Engineer: The target is a DUF1488 domain-containing protein from Shewanella, with this sequence: MNQSIIFTDIVEWDEALKQVYLIVQVQGVNVSCFIKPAIIEKLTSTTIKNGTEALVAFEQVRFDIEDLAEALIESESFDEHGHIYIE

The starting minibinder is: MSERELRALIARHLEELKEKRLPQMLAEARKAGLTLEELIAAIAKAYWEVVQEIYRELEALPPEERDEHAYQQVNRVLREDYKELKAKAEALQ

A model of the two together, with the target as the first chain:
């Protein structure tokens, strides 16, 4: 039975932690995927100054981020809280 | 929805994207002088929009006909098709 990985349109900027998070449904359970601006800056070759810019840049590299997240999920690289970090 | 029906739905959306949307995007990109990276980014956004369009059609199905494997398959097919297009574009550079 295949592990179900469904990426959602739920993506937000966490102002307190200065990072993007994306909700991924894994086997029916919502998992938070946290994405540091630095990886998005590397993928877009840009500088991110705020949450608005981070979310715009994220949309440009969404599929690259999905590849990274899927690899981590398939290797079971969750932290102790069940979260995934893309950094 | 059957596997055959899902493949047909995906194929219809991909055909529209590649035969109608992408040519328009390429023409606009040439006119605007976009870099290859800027064009690829715009294409990625268009592919995600297609995923969302298909999700909305799946959401219209009765709950007993919804299959989370259908959602996953849509996302993976569109993502892999995008990756193939991106790789071809980069190889021509």
């Amino acid at each position: 039975m295949n592990q179900s990985i469904i990426f959602t349109d739920i993506v937000e900027w966490d102002e307190a932690l200065k990072q993007v998070y994306l909700i991924v449904q894994v086997q029916g359970v919502n998992v938070s995927c946290f994405i540091k601006p630095a990886i998005i800056e590397k993928l877009t070759s840009t500088t991110i100054k705020n949450g608005t810019e981070a979310l715009v840049a994220f949309e440009q590299v969404r599929f690259d981020i999905e590849d990274l997240a899927e690899a981590l999920i398939e290797s079971e690289s969750f932290d102790e809280h069940g979260h995934i970090y893309i950094e | 929805m059957s596997e055959r029906e899902l493949r047909a739905l995906i194929a219809r959306h991909l055909e529209e994207l590649k035969e109608k949307r992408l040519p328009q995007m390429l023409a606009e990109a040439r006119k605007a002088g976009l870099t290859l990276e800027e064009l690829i980014a715009a294409i990625a956004k268009a592919y995600w929009e297609v995923v969302q369009e298909i999700y909305r059609e799946l959401e219209a199905l009765p709950p007993e006909e919804r299959d989370e494997h259908a959602y996953q398959q849509v996302n993976r097919v569109l993502r892999e098709d995008y990756k193939e297009l991106k790789a071809k574009a980069e190889a021509l550079q």

Analyst: All structures and effects on binding here are computed predictions, not laboratory measurements.

Engineer: The first design changes the binder by Y47->Q + Y71->L + R79->S + K83->Q. Y47 rests on target F63 and Y71 on I6, while R79 and K83 form salt bridges, R79 with target E66, D67 and E70 and K83 with D67. Is it worth synthesizing for tighter binding?

Analyst: No, predicted binding is far worse, with no reliable pose. Removing aromatic packing and positive charge together probably costs too much.

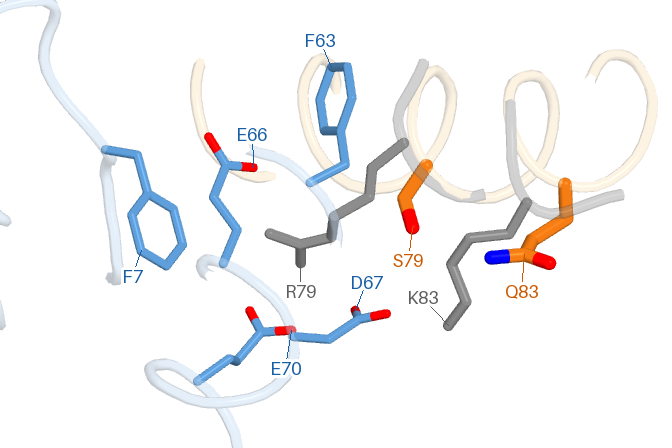
R79->S and K83->Q overlaid on the parent's pose near target F63, E66, D67 and E70, with old side chains gray, new ones orange and target residues blue. The close-ups each come from a single predicted structure, whose polar contacts are dashed; a bond that most other predictions lack is treated as absent in the text.

Engineer: Next is A41->E + Y47->F + E68->L + K83->R. A41 touches target Q60, Y47 meets F63, E68 hydrogen-bonds to S4, and K83 pairs with D67. Does binding go down?

Analyst: Yes, sharply, in the prediction. Most contacts survive, but L68 lies against target S4 and I6 without the hydrogen bond, and binder Q52 leaves target D9. Those losses may contribute, though no change is isolated.

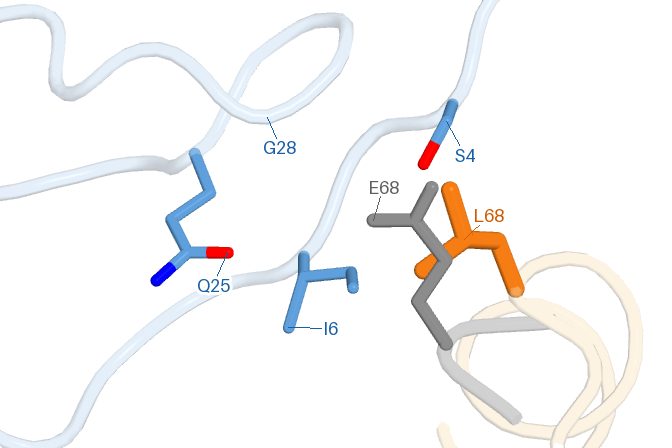
E68->L beside target S4 and I6.

Engineer: Take Y55->F + R79->Y + Y82->K + K83->N. Y55 grazes target I6 and F7, Y82 rests on F63, and R79 and K83 hold the target's acidic patch. Does it retain less affinity than the parent?

Analyst: Yes, far less is predicted, and its placement is uncertain. It again gives up salt-bridging residues and a ring beside target F63, a plausible cause.

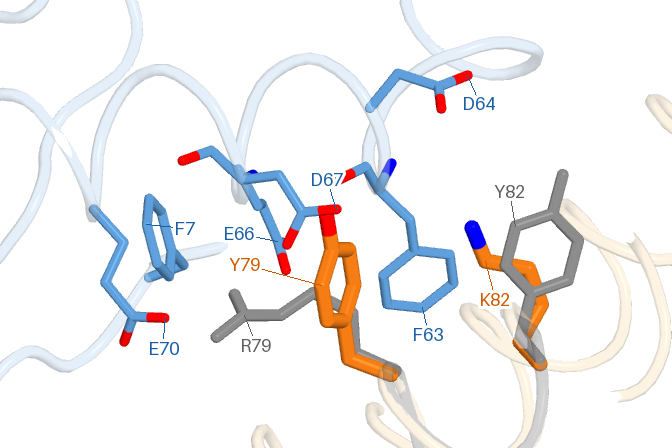
R79->Y and Y82->K overlaid on the parent's pose near target F63, D64, E66 and D67.

Engineer: Would I regret ordering A44->Q + Q72->L + R76->N + R79->Y? A44 brushes target Q60 and F63, Q72 hydrogen-bonds to the Q3 backbone, R76 pairs with E70 and E74, and R79 with E66, D67 and E70.

Analyst: Probably, as modelled binding is much weaker and no convincing complex emerges. Losing both arginines likely leaves those target acids without enough positive charge.

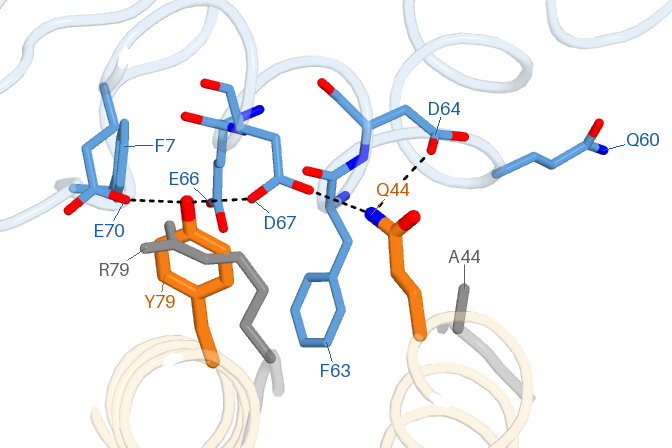
R79->Y and A44->Q near target Q60, F63, E66 and E70.

Engineer: Is Y47->F alone worth making? The tyrosine lies against target F63.

Analyst: Probably not; predicted binding looks unchanged. F47 keeps that contact, and binder Q72 adds a hydrogen bond to the target's I5 backbone. The ring seems to matter rather than its hydroxyl.

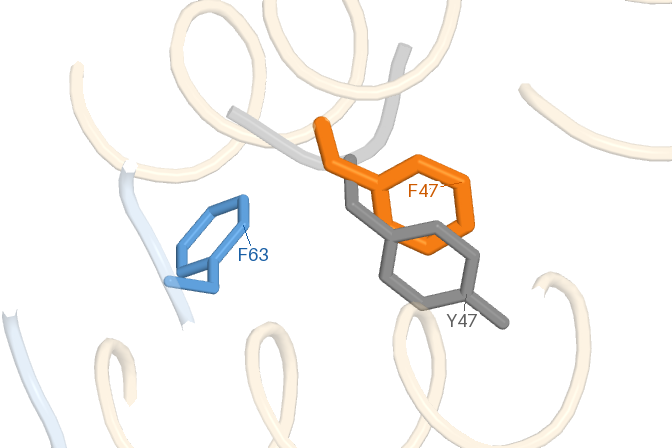
Y47->F beside target F63.

Engineer: Binder Q52 sits against target D9. After Q52->N, does binding drop?

Analyst: Yes, it is predicted to drop. Asparagine keeps the amide but is a carbon shorter, and only skims target D9, so reach probably counts here.

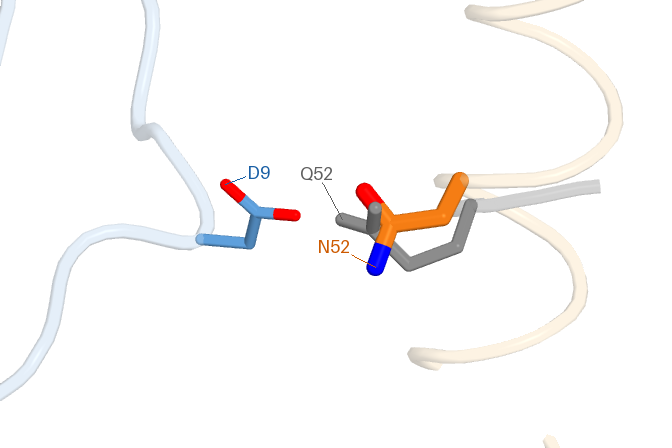
Q52->N beside target D9.

Engineer: Consider R79->Y alone. The arginine lies against target F63 and E66 and forms salt bridges with E66, D67 and E70. Is less affinity retained?

Analyst: Yes, far less in the model, with no dependable pose. Tyrosine can pack but cannot supply positive charge, which likely explains it. This change could by itself account for the earlier losses in designs containing it.

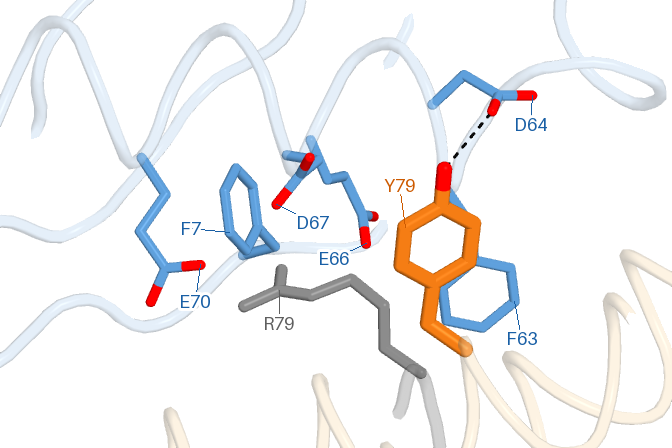
R79->Y near target F63, E66, D67 and E70.

Engineer: Would I regret W48->L + Q52->D + E68->R + N75->H? W48 covers target T8, D9, R62 and F63, and Q52 touches D9. E68 hydrogen-bonds to target S4, and N75 to E66.

Analyst: Probably; predicted binding falls steeply and the docking is unresolved. Leucine offers much less surface than tryptophan, and D52 could repel target D9, but the changes cannot be judged separately.

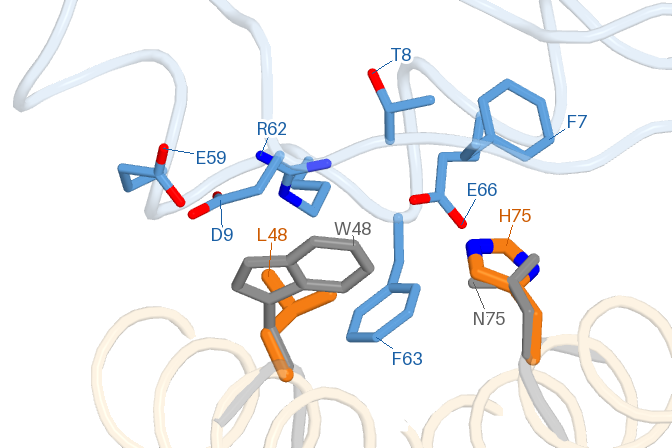
W48->L and N75->H overlaid on the parent's pose near target D9, R62, F63 and E66.

Engineer: Is Q52->R + E68->N + Y71->M + R79->K worth synthesizing? Q52 meets target D9, E68 and Y71 touch I6, and R79 engages the acidic patch.

Analyst: No, it is expected to bind far worse and finds no clear pose. Lysine keeps the charge but may not span several acids as arginine's broad tip does. The other changes could equally be responsible.

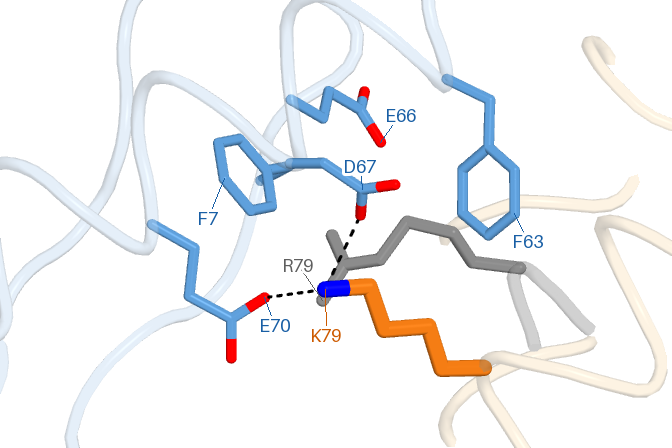
R79->K near target E66, D67 and E70.

Engineer: With A44->F + Q52->E + E68->M + Q72->E, does binding go down? A44 is close to target Q60 and F63, Q52 touches D9, and E68 and Q72 hydrogen-bond to S4 and Q3 respectively.

Analyst: Yes, a long way by prediction, leaving no trustworthy pose. Phenylalanine may crowd position 44, and E52 would bring a like charge toward target D9.

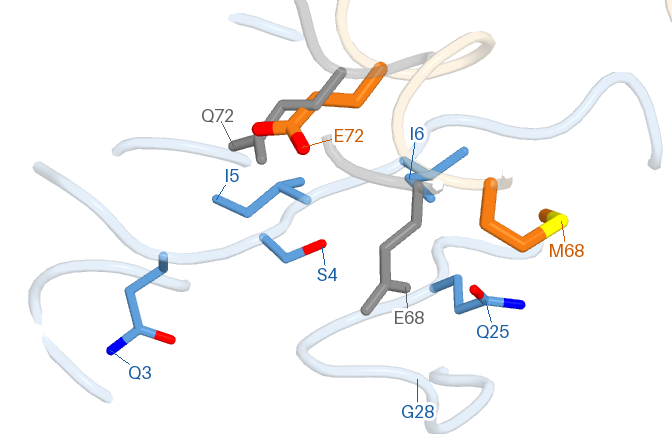
Q72->E and E68->M near target Q3, S4, I5 and I6.

Engineer: Does A44->V + Y71->V + R79->E + Y82->W retain less affinity? A44 and Y82 flank target F63, Y71 touches I6, and R79 pairs with the acids.

Analyst: Yes, computed affinity is much lower, and the binder has no settled position. Reversing the charge at 79, facing target E66, D67 and E70, is the likeliest suspect.

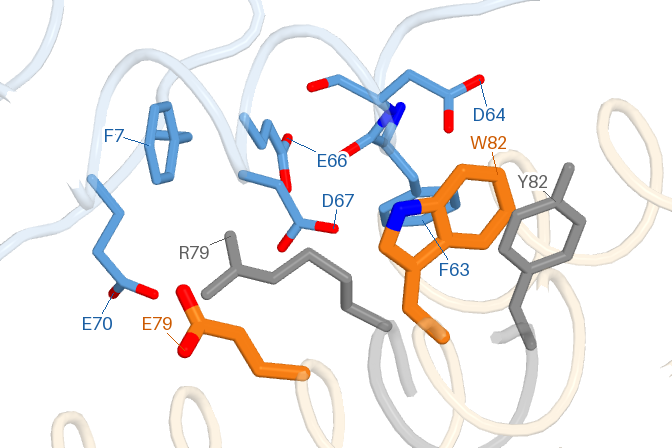
R79->E and Y82->W overlaid on the parent's pose near target F63, E66, D67 and E70.

Engineer: Would I regret A41->T? The alanine touches target Q60.

Analyst: No, predicted binding improves, and this becomes the parent. T41 reaches target E59 as well as Q60, and binder E68 gains packing against target S4. A slightly larger, uncharged side chain probably fills spare room.

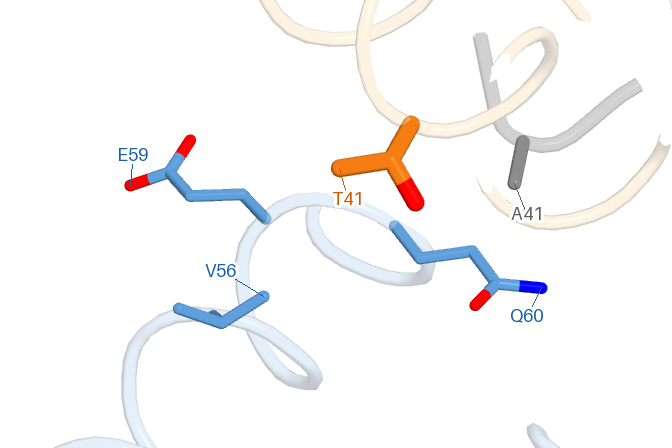
A41->T near target V56, E59 and Q60.

Engineer: Is R76->N worth making on that parent? The arginine forms salt bridges with target E70 and E74.

Analyst: No, modelled binding is far worse. N76 holds no lasting contact, binder W48 loses its contacts with target F7 and its hydrogen bond to D9, and R79 loses its bridge to target D67. R76 seems to steady this whole pose.

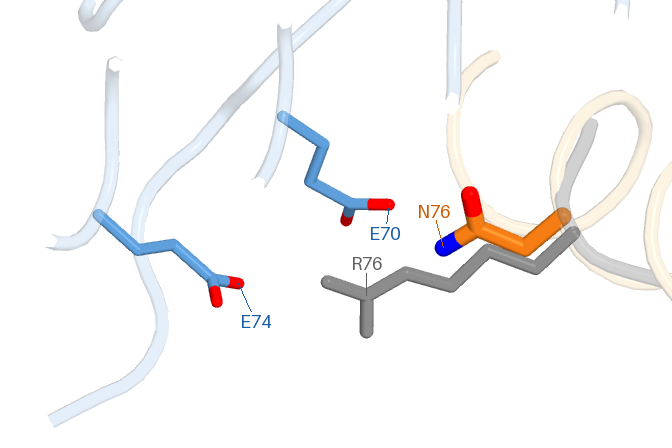
R76->N near target E70 and E74.

Engineer: Next is T41->A + K45->G + N75->H + A89->V. T41 touches target E59 and Q60, K45 lies against E59, N75 hydrogen-bonds to E66, and A89 has no regular partner. Does binding go down?

Analyst: No, the prediction goes up instead, giving a new parent with a shifted pose. The backbones of A41 and G45 hydrogen-bond to target Q60. H75 keeps the bond to target E66 and adds packing on F7 and F63, while V89 stays out of contact.

Elsewhere, binder V51 meets target F63, Q72 meets I6, and W48 trades F7, T8 and D9 for E59. Glycine may let the helix approach more closely, but the gain belongs to the set.

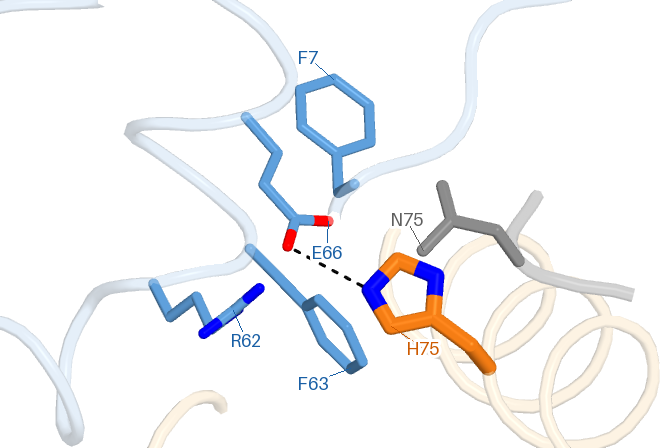
N75->H near target F7, R62, F63 and E66.

Engineer: Does G45->E + W48->G + H75->Y + L85->I retain less affinity than this parent? G45 bonds to the target's Q60 backbone, W48 covers E59, R62 and F63, and H75 touches F7, F63 and E66. L85 has no stable contact.

Analyst: Yes, far less is expected, with no credible pose. Removing the tryptophan probably leaves a hollow, and glutamate at 45 may obstruct the close backbone approach.

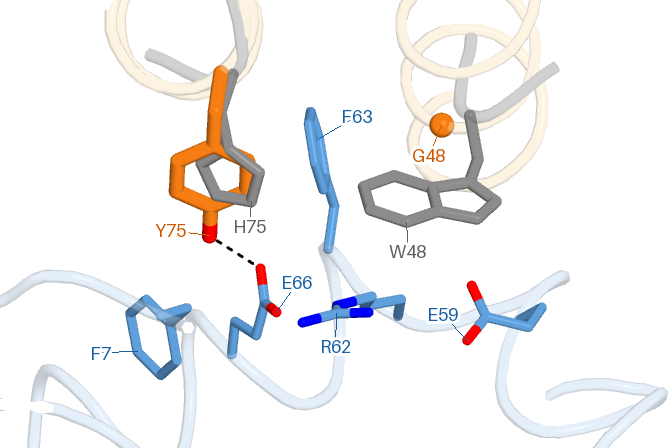
H75->Y and W48->G overlaid on the parent's pose near target E59, R62, F63 and E66.

Engineer: Would I regret E37->Q + A42->E + R76->Q + D81->E? E37 grazes target L43 and S45, and A42 grazes Q60. In this pose, neither R76 nor D81 has a steady partner.

Analyst: No, computed binding improves, and all these changes carry forward. Q37 lightly touches target K42, L43 and S45, E42 still grazes Q60, and Q76 and E81 make no lasting contact. Binder H75 even loses its packing on target F63, so the contacts don't explain the gain. R76 is probably replaceable now because its salt bridges are already gone.

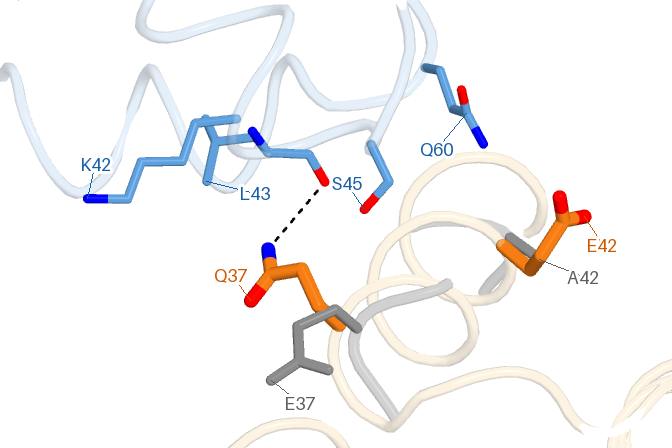
E37->Q and A42->E near target K42, L43, S45 and Q60.

Engineer: Is E15->R worth synthesizing? E15, in the binder's first helix, makes no sustained target contact.

Analyst: Probably not; predicted binding stays level. R15 makes none either, so the added positive charge is presumably too distant to help.

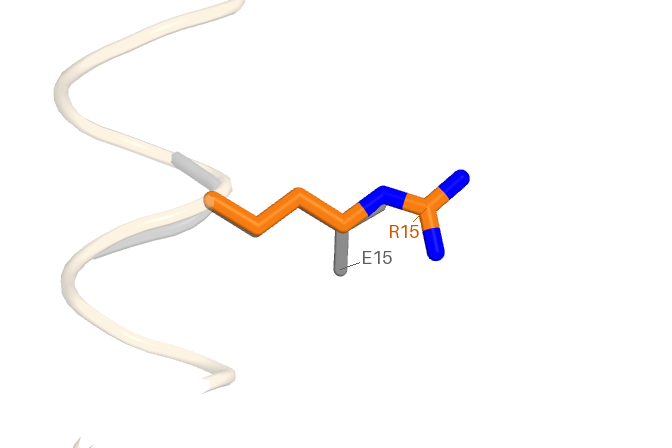
E15->R, with no target residue close enough to draw.

Engineer: After E38->D + A44->T + G45->T + L78->R, does binding fall? E38 brushes target S45, A44 skims Q60, V61, F63 and D64, G45 bonds to Q60, and L78 rests on F63.

Analyst: Yes, heavily in the model, and the pose becomes uncertain. Threonines may crowd the close approach, while R78 puts a charge where leucine meets the target's aromatic ring.

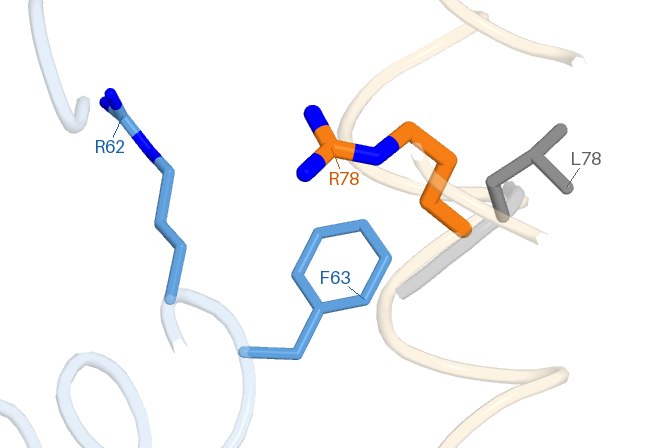
L78->R overlaid on the parent's pose near target R62 and F63.

Engineer: Does H75->Y alone retain less affinity? The histidine hydrogen-bonds to target E66.

Analyst: Yes, far less is predicted. Y75 keeps that bond and touches target F63, but neighboring binder residues lose packing: Q72 on target I6, L78 on F63 and R79 on E66. The larger ring probably pushes the helix out of place.

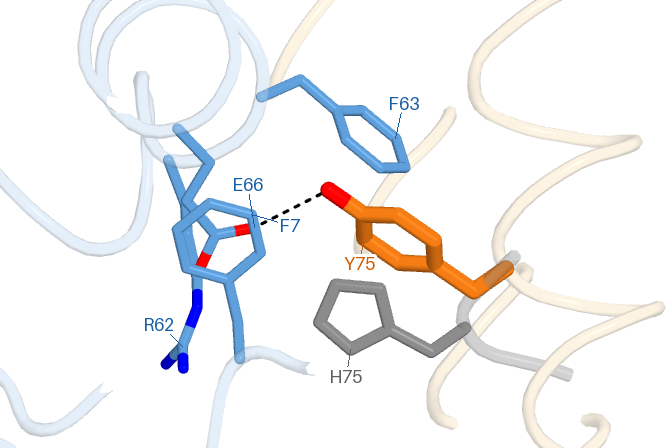
H75->Y near target F7, R62, F63 and E66.

Engineer: Which design is best overall, and what does this target want?

Analyst: The best carries E37->Q + A42->E + K45->G + N75->H + R76->Q + D81->E + A89->V relative to the start. It is predicted to bind far better, with a confidently modelled interface. Its sequence is: MSERELRALIARHLEELKEKRLPQMLAEARKAGLTLQELIAEIAGAYWEVVQEIYRELEALPPEERDEHAYQQVHQVLREEYKELKAKVEALQ

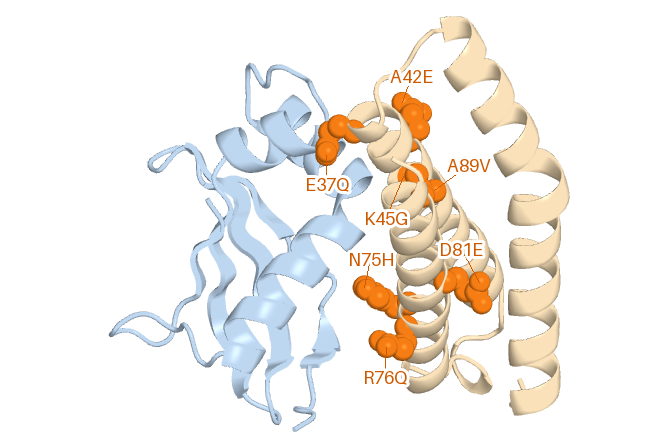
The final complex, with the target pale blue, the binder pale orange and side chains that differ from the start as orange spheres.

Analyst: The predictions favor surrounding target F63 with aromatic and nonpolar side chains, here binder Y47, W48, V51, L78 and Y82. Phenylalanine also serves at 47 in the starting pose. They favor positive charge facing the target's acidic helix: binder R79 pairs with E66, D67 and E70, K83 with D67 and E70, and K86 with D64, which also takes a hydrogen bond from Y82.

Small residues at binder 41 and 45 suit the backbone bonds to target Q60. A compact hydrogen-bonding side chain such as histidine at 75 suits target E66, and binder Q72 adds packing on target I6.

The predictions argue against replacing R79 or putting tyrosine at 75. Shrinking W48, enlarging 44 or 45, and charging 78 also look risky, though those changes appear only in combinations. Binder R76 and Q52 matter in the earlier pose but are outside the final pose's main contacts, so judge each position in the pose at hand.